Antibody Fv design against an Actinomycetes NifU-like protein

The binder, an antibody Fv, covers a surface of the Actinomycetes NifU-like protein made of a helix near the N-terminus, a cysteine-containing loop and the helix that follows that loop. The patch is largely nonpolar, with charged residues around it.

Target sequence: MTEPEKIEQFRRTLAQDGYHLAVAESPGSVVVTITADPESCNDCLAPKAVLRGMLAPALGVPPEDIELRYPGEAGEDTEGKNT

Starting design: VH: EVQLVESGAEVKKPGSSVKVSCKASGGIFRRYYITWVRQAPGQGLEWVGGFYPLLDERNYAQKFQGRVTITADESTSTAYMELTSLTSEDTAVYYCARVTITGFQENAPWGQGTLVTVSS VL: DIQLTQSPSSLSASVGDRVTITCQASQDVIIDSNWYQQKPGKAPNLLIYDASRLFTGVPSRFRGSGSGTDFTFTISSLQPEDIATYYCQQLGNGLETFGQGTRLEIK

The predicted pose of the binder on its target:
């Protein structure tokens, strides 16, 4: 399975559970944002290190280069906007 | 409600192999991370390796590279850890643990542990 | 490879004391850390994940903080049932690593 196919498979799996994946790539880093449907649990995702370890091979970066943002976290709370 | 049941204790000779099983009762097999952690008598916890069934990705601690293989059987919801070329330093309790990708807050189960004794 | 050093290796404190355990990684990586409690003969139990998030059912006297290479675990008011060994765990570089453990006893 190719890198894009793995990311799409993960996106579909999350969507079945009411979570939505957005990936923004730049040189040397990747921002992965997960948002939740209103009825979904904001605090029910696995620890970030688990998701980073799973996603790193598919994104082609080391886990430490992935900035993972969970529902309701500071990025959203601080500004209240999406980019 | 999710339980992890590991296979029974084993006594092994140096140079042989062991394969510990970890059967899950519940959850969607493809939506979790399986990790194996061991603890030698009187010692701390030591990570052995992990497996992500959804993306078929495996990572092993450098210390175990070349000696450990983590596999799974989706039809039986069972994960396996096989460790080869055993020495007395491999005597430990081997735990499996599961982390679900979604629904995590509800459970983070560990198996009861499998004692592997390596003696000559 | 990442090495994790917990301080102290062992600790005695009185009921009601504030207890602090630190965990330092040998490399500066962007990861979160977990904290586990283990009682003799039992599997470890997760207390804190993502550095500061309290796992379901864990008493609020347990807290975690930190980032980068330095992480802290605090018990705000020690209770008799908190006698255990505590481990930090750091996940990074596609690997997991545990600290050597901190044995906590009541005076």
């Amino acid at each position: 399975m190719t890198e894009p196919e793995k990311i799409e498979q993960f996106r579909r799996t999350l969507a079945q559970d009411g979570y939505h994946l957005a990936v923004a790539e730049s040189p040397g880093s990747v921002v992965v944002t997960i948002t939740a449907d209103p009825e979904s649990c904001n605090d029910c995702l696995a620890p970030k290190a688990v998701l980073r370890g799973m996603l790193a091979p598919a994104l082609g970066v080391p886990p430490e280069d992935i900035e993972l943002r969970y529902p309701g976290e500071a990025g959203e709370d601080t500004e209240g906007k999406n980019t | 409600e999710v339980q992890l049941v590991e296979s029974g204790a084993e006594v092994k000779k140096p140079g042989s192999s062991v394969k510990v099983s970890c059967k899950a009762s519940g959850g969607i097999f493809r939506r979790y991370y399986i990790t194996w952690v061991r603890q030698a008598p009187g010692q701390g916890l030591e990570w052995v390796g992990g497996f992500y069934p959804l993306l078929d990705e495996r990572n092993y601690a450098q210390k175990f590279q070349g000696r450990v293989t983590i596999t799974a059987d989706e039809s039986t919801s069972t994960a396996y850890m096989e460790l080869t070329s055993l020495t007395s330093e491999d005597t430990a309790v081997y735990y499996c643990a599961r982390v679900t990708i979604t629904g995590f807050q509800e459970n983070a189960p560990w198996g009861q542990g499998t004692l592997v004794t390596v003696s000559s | 490879d990442i090495q994790l050093t917990q301080s102290p290796s062992s600790l005695s404190a009185s009921v009601g004391d504030r207890v602090t355990i630190t965990c330092q990684a040998s490399q500066d990586v962007i990861i979160d850390s977990n904290w586990y409690q283990q009682k003799p003969g039992k599997a470890p139990n997760l207390l804190i994940y993502d550095a500061s998030r309290l796992f379901t059912g864990v008493p609020s006297r347990f807290r975690g903080s930190g980032s980068g290479t330095d992480f802290t675990f605090t018990i705000s008011s020690l209770q008799p049932e908190d006698i255990a060994t505590y481990y930090c765990q750091q996940l990074g570089n596609g690997l997991e690593t545990f600290g050597q453990g901190t044995r906590l006893e009541i005076k």

Numbering runs sequentially along each chain rather than by an antibody scheme. At the start, CDR-H2 lies against both target helices, near Lys6 and Met54, while CDR-H3 forms backbone hydrogen bonds with target Cys44 and Ala46. The light chain covers target Pro47 to Ala49 and several charged residues nearby. All structures and outcomes here come from computational prediction of the interface, not from measurement.

1. The interaction made by the variant with heavy-chain F104L and light-chain D32Q is predicted to keep about the strength of the starting design. Heavy-chain Phe104 hydrogen-bonds through its backbone to target Cys44 and rests on Leu45, Ala46 and Pro47, whereas leucine only grazes target Asp43. Light-chain Gln32 gives up the salt bridge to target Arg52. The binder shifts and finds other contacts with target Leu45 and Pro47, which may compensate. Neither change is kept.

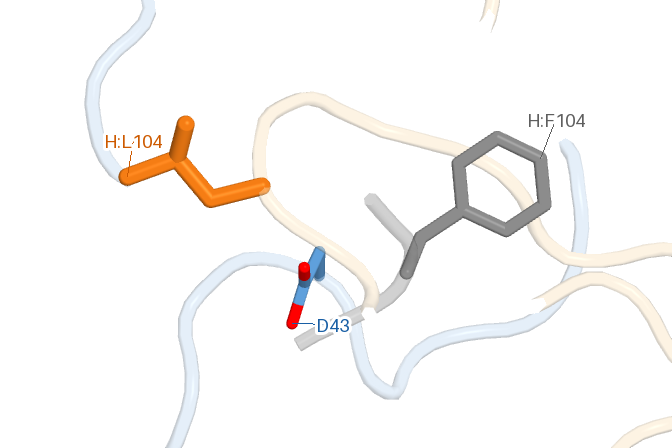
Heavy-chain F104L near target Asp43, with the old binder laid onto the new pose, the old side chain in gray, the new one in orange and the target in blue. Each close-up shows one of several predicted models, with close polar atoms joined by dashes; the discussion ignores those that don't recur across predictions.

2. The binder is altered by heavy-chain Q105R and light-chain G92Y, and its predicted grip on the target tightens. Light-chain Gly92 has no steady contact, but tyrosine reaches target Pro63 and Glu64 and hydrogen-bonds to the latter. Heavy-chain Gln105 touches target Asp43 and Cys44, and arginine retains the Cys44 contact in a shifted pose. The surface added by the ring is a plausible source of the gain, though the changes are not separated. This variant becomes the current lead.

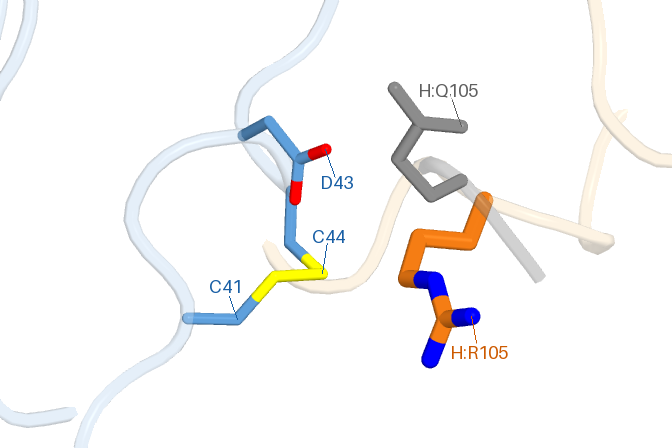
Heavy-chain Q105R beside target Cys41, Asp43 and Cys44.

3. Heavy-chain L55A with light-chain Y49I is likely a setback, according to the prediction. Heavy-chain Leu55 lies against target Lys6 and Met54, with a hydrogen bond from its backbone to Lys6; alanine hardly reaches that lysine. Light-chain Ile49 touches target Pro47, as tyrosine does. Reduced nonpolar contact at the helices may explain the loss, although either change could contribute. Both are dropped.

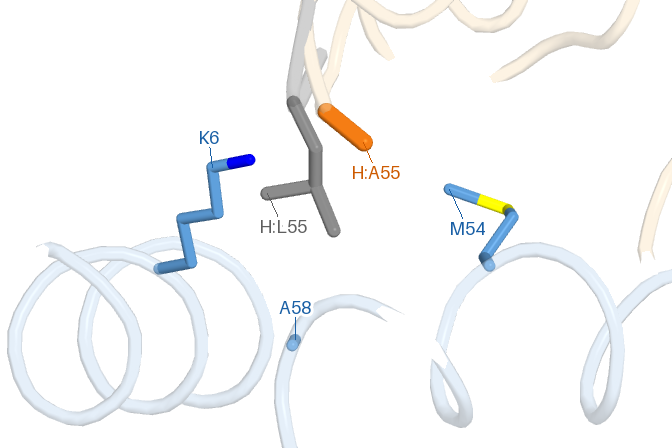
Heavy-chain L55A with target Lys6, Met54 and Ala58.

4. When introduced into the current lead, heavy-chain Y33W has little effect on predicted binding. Tyrosine sits against target Val50, while the larger tryptophan only brushes it. Heavy-chain Tyr52 also loses its hydrogen bond to target Val50 and its packing against Val50 and Gly53. The contacts do not explain why these losses cost so little. Tyrosine stays.

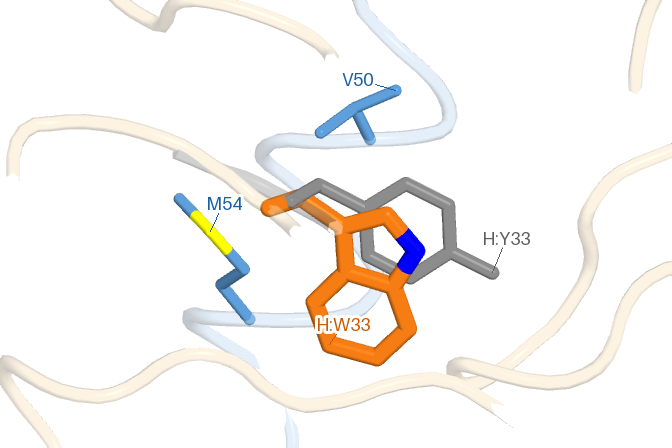
Heavy-chain Y33W near target Val50 and Met54.

5. Computed against the current lead, heavy-chain Y52F comes out flat for binding. Removing the hydroxyl removes the hydrogen bond to the backbone of target Val50. The ring still covers target Val50 and Met54, though no longer Gly53, and heavy-chain Glu57 loses its salt bridge to target Lys6. This suggests that neither polar interaction is essential. The change is not carried forward.

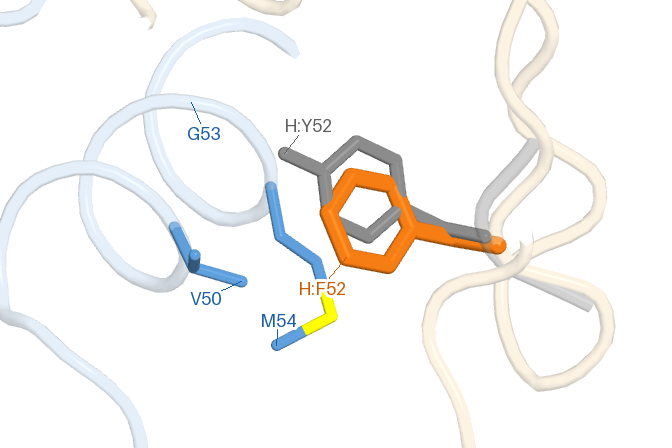
Heavy-chain Y52F with target Val50, Gly53 and Met54.

6. The bottom line on heavy-chain R105S with light-chain Y49K is poorer predicted binding. Heavy-chain Ser105 touches target Cys44, as arginine does. Light-chain Lys49 keeps the contact with target Pro47 and adds hydrogen bonds to the target backbone at Asp43 and Leu45, while heavy-chain Leu55 loses its bond to target Lys6. The new bonds may not repay the removal of an aromatic ring or of the arginine. The current lead stands.

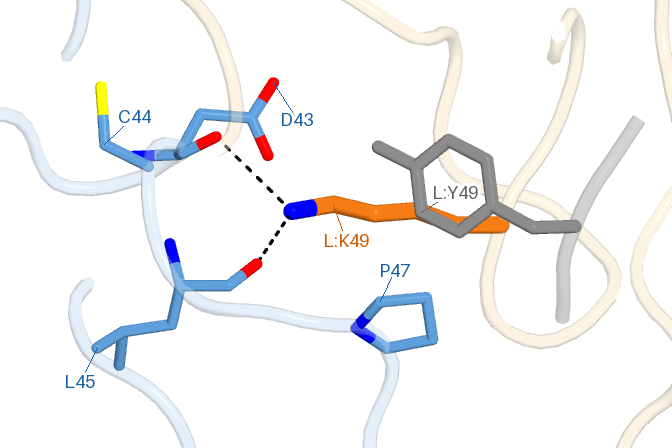
Light-chain Y49K beside target Asp43, Cys44, Leu45 and Pro47.

7. The interaction made by the variant with heavy-chain L55D and T100V is predicted to lose a great deal of strength against the current lead. Beforehand, heavy-chain Leu55 rests on target Lys6 and Met54, and heavy-chain Thr100 skims target Ala46. The variant cannot be placed reliably on the target, so its contacts are unknown. Burying a carboxylate against nonpolar surface is a possible cause, but the valine cannot be excluded. Both changes are discarded.

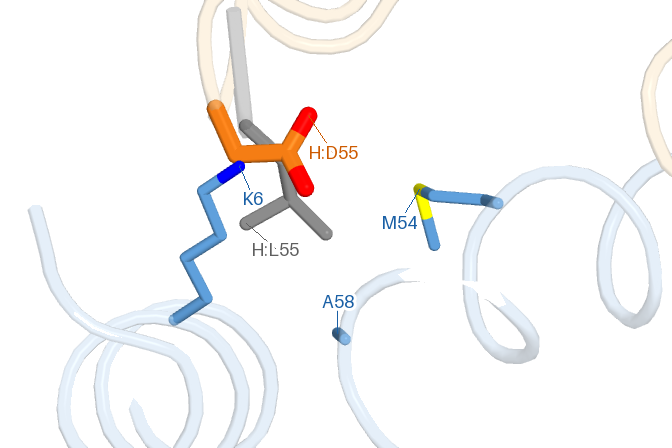
Heavy-chain L55D, laid onto the earlier design's pose, with target Lys6, Met54 and Ala58.

8. The binder is altered by light-chain L91D, and its modelled grip stays much as it was. Leucine touches target Ala49 and Val50, aspartate only Ala49. Light-chain Asp32 picks up target Ala49 and a salt bridge to Arg52. Meanwhile, light-chain Asp50 leaves target Pro47, and light-chain Tyr92 loses target Pro63 and the hydrogen bond to Glu64. The gains and losses appear to cancel, and leucine is retained.

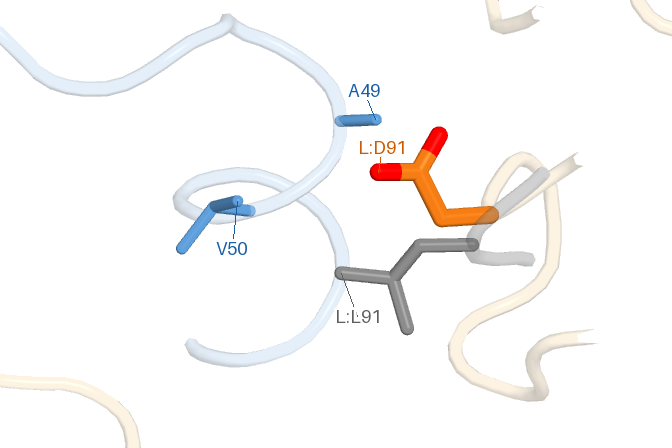
Light-chain L91D near target Ala49 and Val50.

9. Heavy-chain L55F is predicted to be an improvement. Phenylalanine keeps leucine's packing against target Lys6 and Met54 and extends it to Phe10 and Ala58, spanning the two helices. Heavy-chain Leu54 and Glu57 also gain contact with target Met54. The hydrogen bond and salt bridge to target Lys6 both disappear, so fuller nonpolar packing seems to be worth more here than those polar links. This variant becomes the current lead.

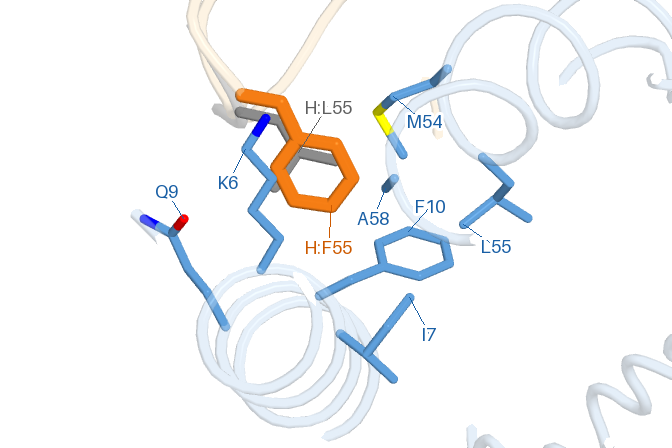
Heavy-chain L55F among target residues including Lys6, Phe10, Met54 and Ala58.

10. When introduced together, heavy-chain T100D and light-chain I31T improve predicted binding. Both positions lie at the margin of contact: heavy-chain residue 100 skims target Ala46 before and after, and light-chain residue 31 trades a faint touch on target Ala49 for one on Arg52. The benefit may be indirect, since heavy-chain Phe55 now reaches target Leu55 and light-chain Ile30 gains target Arg52 and Pro63. Neither change can be credited alone, and both enter the current lead.

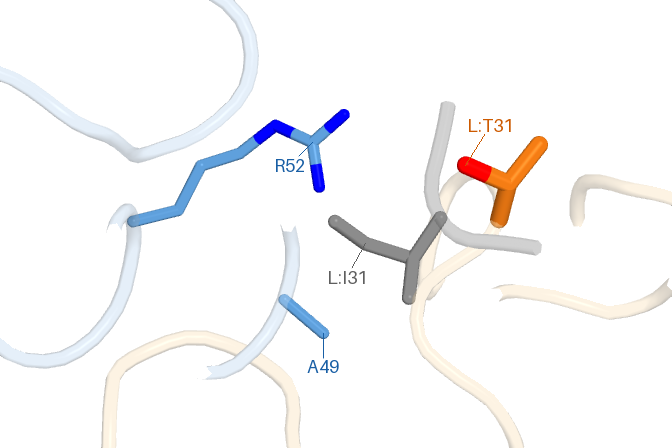
Light-chain I31T with target Ala49 and Arg52.

11. Computed against the current lead, heavy-chain Y33R with F104Y is strongly negative for binding. The binder adopts a different pose. Heavy-chain Arg33 touches target Ala46 as well as Val50, but heavy-chain Tyr104 loses phenylalanine's hold on target Cys44, Ala46 and Pro47 and merely brushes Glu76. A charge beside nonpolar residues or an extra hydroxyl at the loop could each upset the original fit. Neither change is kept.

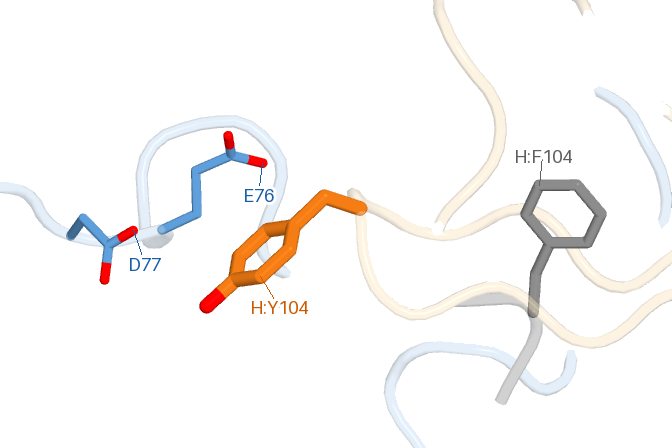
Heavy-chain F104Y near target Glu76 and Asp77, with the old binder laid onto the new pose.

12. For heavy-chain G103N with light-chain Y92R, the bottom line is weaker computed binding. Heavy-chain Asn103 preserves glycine's backbone hydrogen bond with target Cys44. Light-chain Arg92 still touches target Glu64, but loses the hydrogen bond and the Pro63 contact, and brings a positive charge close to target Arg52. Repulsion may contribute, as may heavy-chain Phe55 slipping off target Met54 and Leu55. The current lead is unchanged.

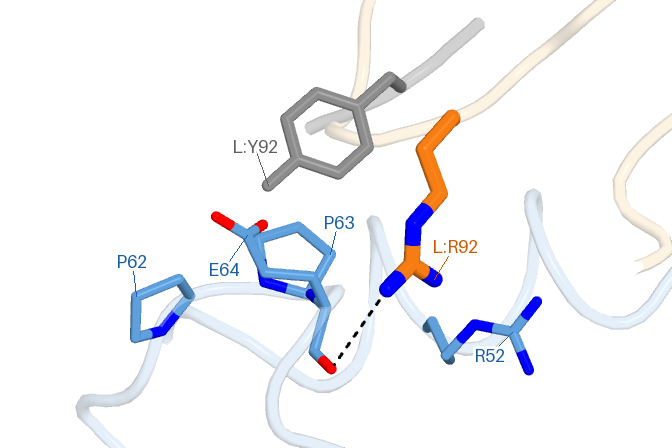
Light-chain Y92R beside target Arg52, Pro62, Pro63 and Glu64.

13. The interaction made by the light-chain Y92E variant is expected to lose strength against the current lead. Where tyrosine engages target Pro63 and Glu64, glutamate makes no lasting contact, perhaps because it lacks a ring and is repelled by Glu64. Light-chain Asp32 also loses target Ala49 and its salt bridge to Arg52. This single change supports the value of the tyrosine, which stays.

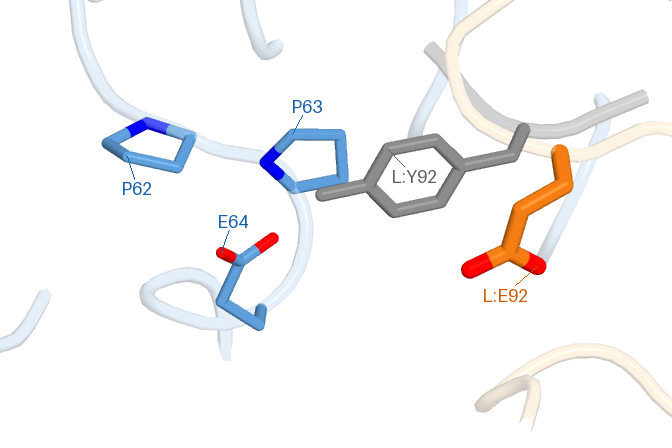
Light-chain Y92E with target Pro62, Pro63 and Glu64.

14. The binder is altered by heavy-chain I101R and light-chain G94E, and its predicted grip loosens greatly. Heavy-chain Ile101 nestles against target Leu51 and Met54 and shares a backbone hydrogen bond with Ala46. In the variant's different pose, arginine instead pairs with target Glu73, close to the like charge of Lys48. Light-chain Glu94 meets target Val50, where glycine only grazes Gly53. Either new charge may be a poor match for the nonpolar center, and both are dropped.

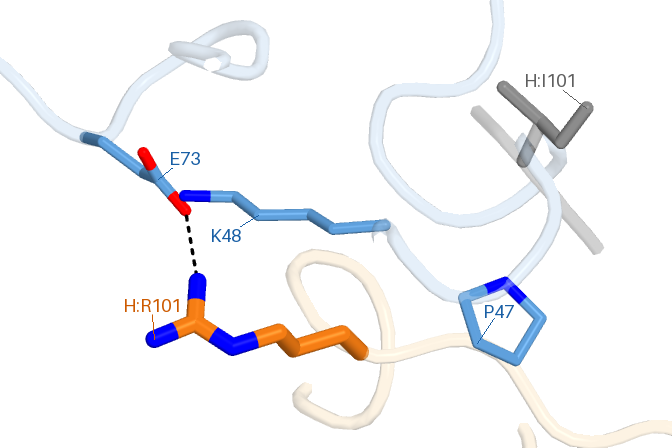
Heavy-chain I101R near target Pro47, Lys48 and Glu73, with the old binder laid onto the new pose.

15. Heavy-chain L54F is likely a setback for modelled binding. Leucine contacts target Gln9, Phe10 and Met54, and phenylalanine keeps only the first two. Across the interface, light-chain Ile30 loses target Arg52, Pro63 and Glu64. The ring may be too bulky here, disturbing how the whole binder sits. Leucine is retained.

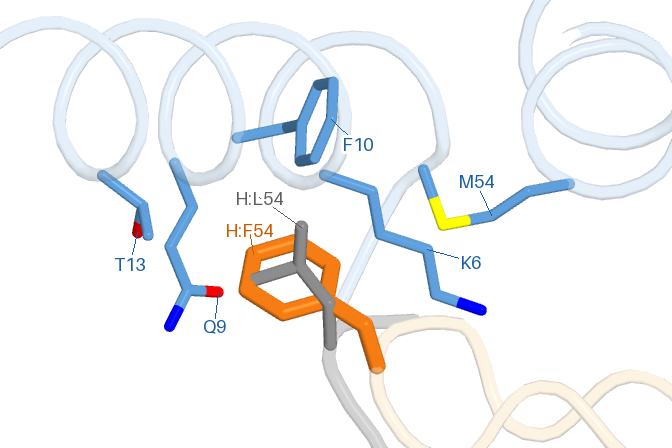
Heavy-chain L54F with target Lys6, Gln9, Phe10, Thr13 and Met54.

The best design overall is variant 10, which carries heavy-chain L55F, T100D and Q105R with light-chain I31T and G92Y. It is predicted to bind far better than the starting design, and its interface is modelled with confidence.

Final design: VH: EVQLVESGAEVKKPGSSVKVSCKASGGIFRRYYITWVRQAPGQGLEWVGGFYPLFDERNYAQKFQGRVTITADESTSTAYMELTSLTSEDTAVYYCARVDITGFRENAPWGQGTLVTVSS VL: DIQLTQSPSSLSASVGDRVTITCQASQDVITDSNWYQQKPGKAPNLLIYDASRLFTGVPSRFRGSGSGTDFTFTISSLQPEDIATYYCQQLYNGLETFGQGTRLEIK

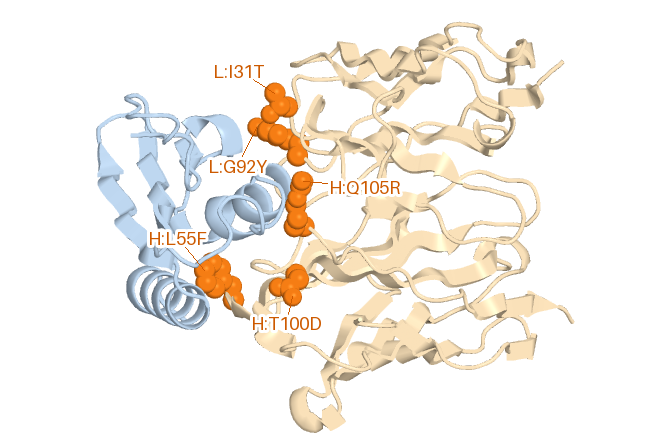
The final complex, with the target in pale blue, the binder in pale orange and the side chains that differ from the start as orange spheres.

The predictions favor nonpolar side chains around target Phe10, Leu51 and Met54: phenylalanine at heavy-chain 55, the smaller leucine at 54 and isoleucine at 101. The backbone of heavy-chain residues 101, 103 and 104 holds the target loop at Cys44 and Ala46. At the edge, tyrosine is favored at light-chain 92, against target Pro63 and Glu64. Heavy-chain Arg105 pairs with target Asp43, and light-chain Asp32 with target Arg52, although their individual worth is untested, as is that of heavy-chain Asp100 and light-chain Thr31. Heavy-chain 33 and 52 each tolerate another aromatic residue, and light-chain 91 tolerates aspartate.

The clearest things to avoid are phenylalanine at heavy-chain 54 and glutamate at light-chain 92. With less certainty, because the changes come in pairs, the predictions also disfavor a small or acidic residue at heavy-chain 55, arginine at heavy-chain 33 or 101 or light-chain 92, and replacement of light-chain Tyr49.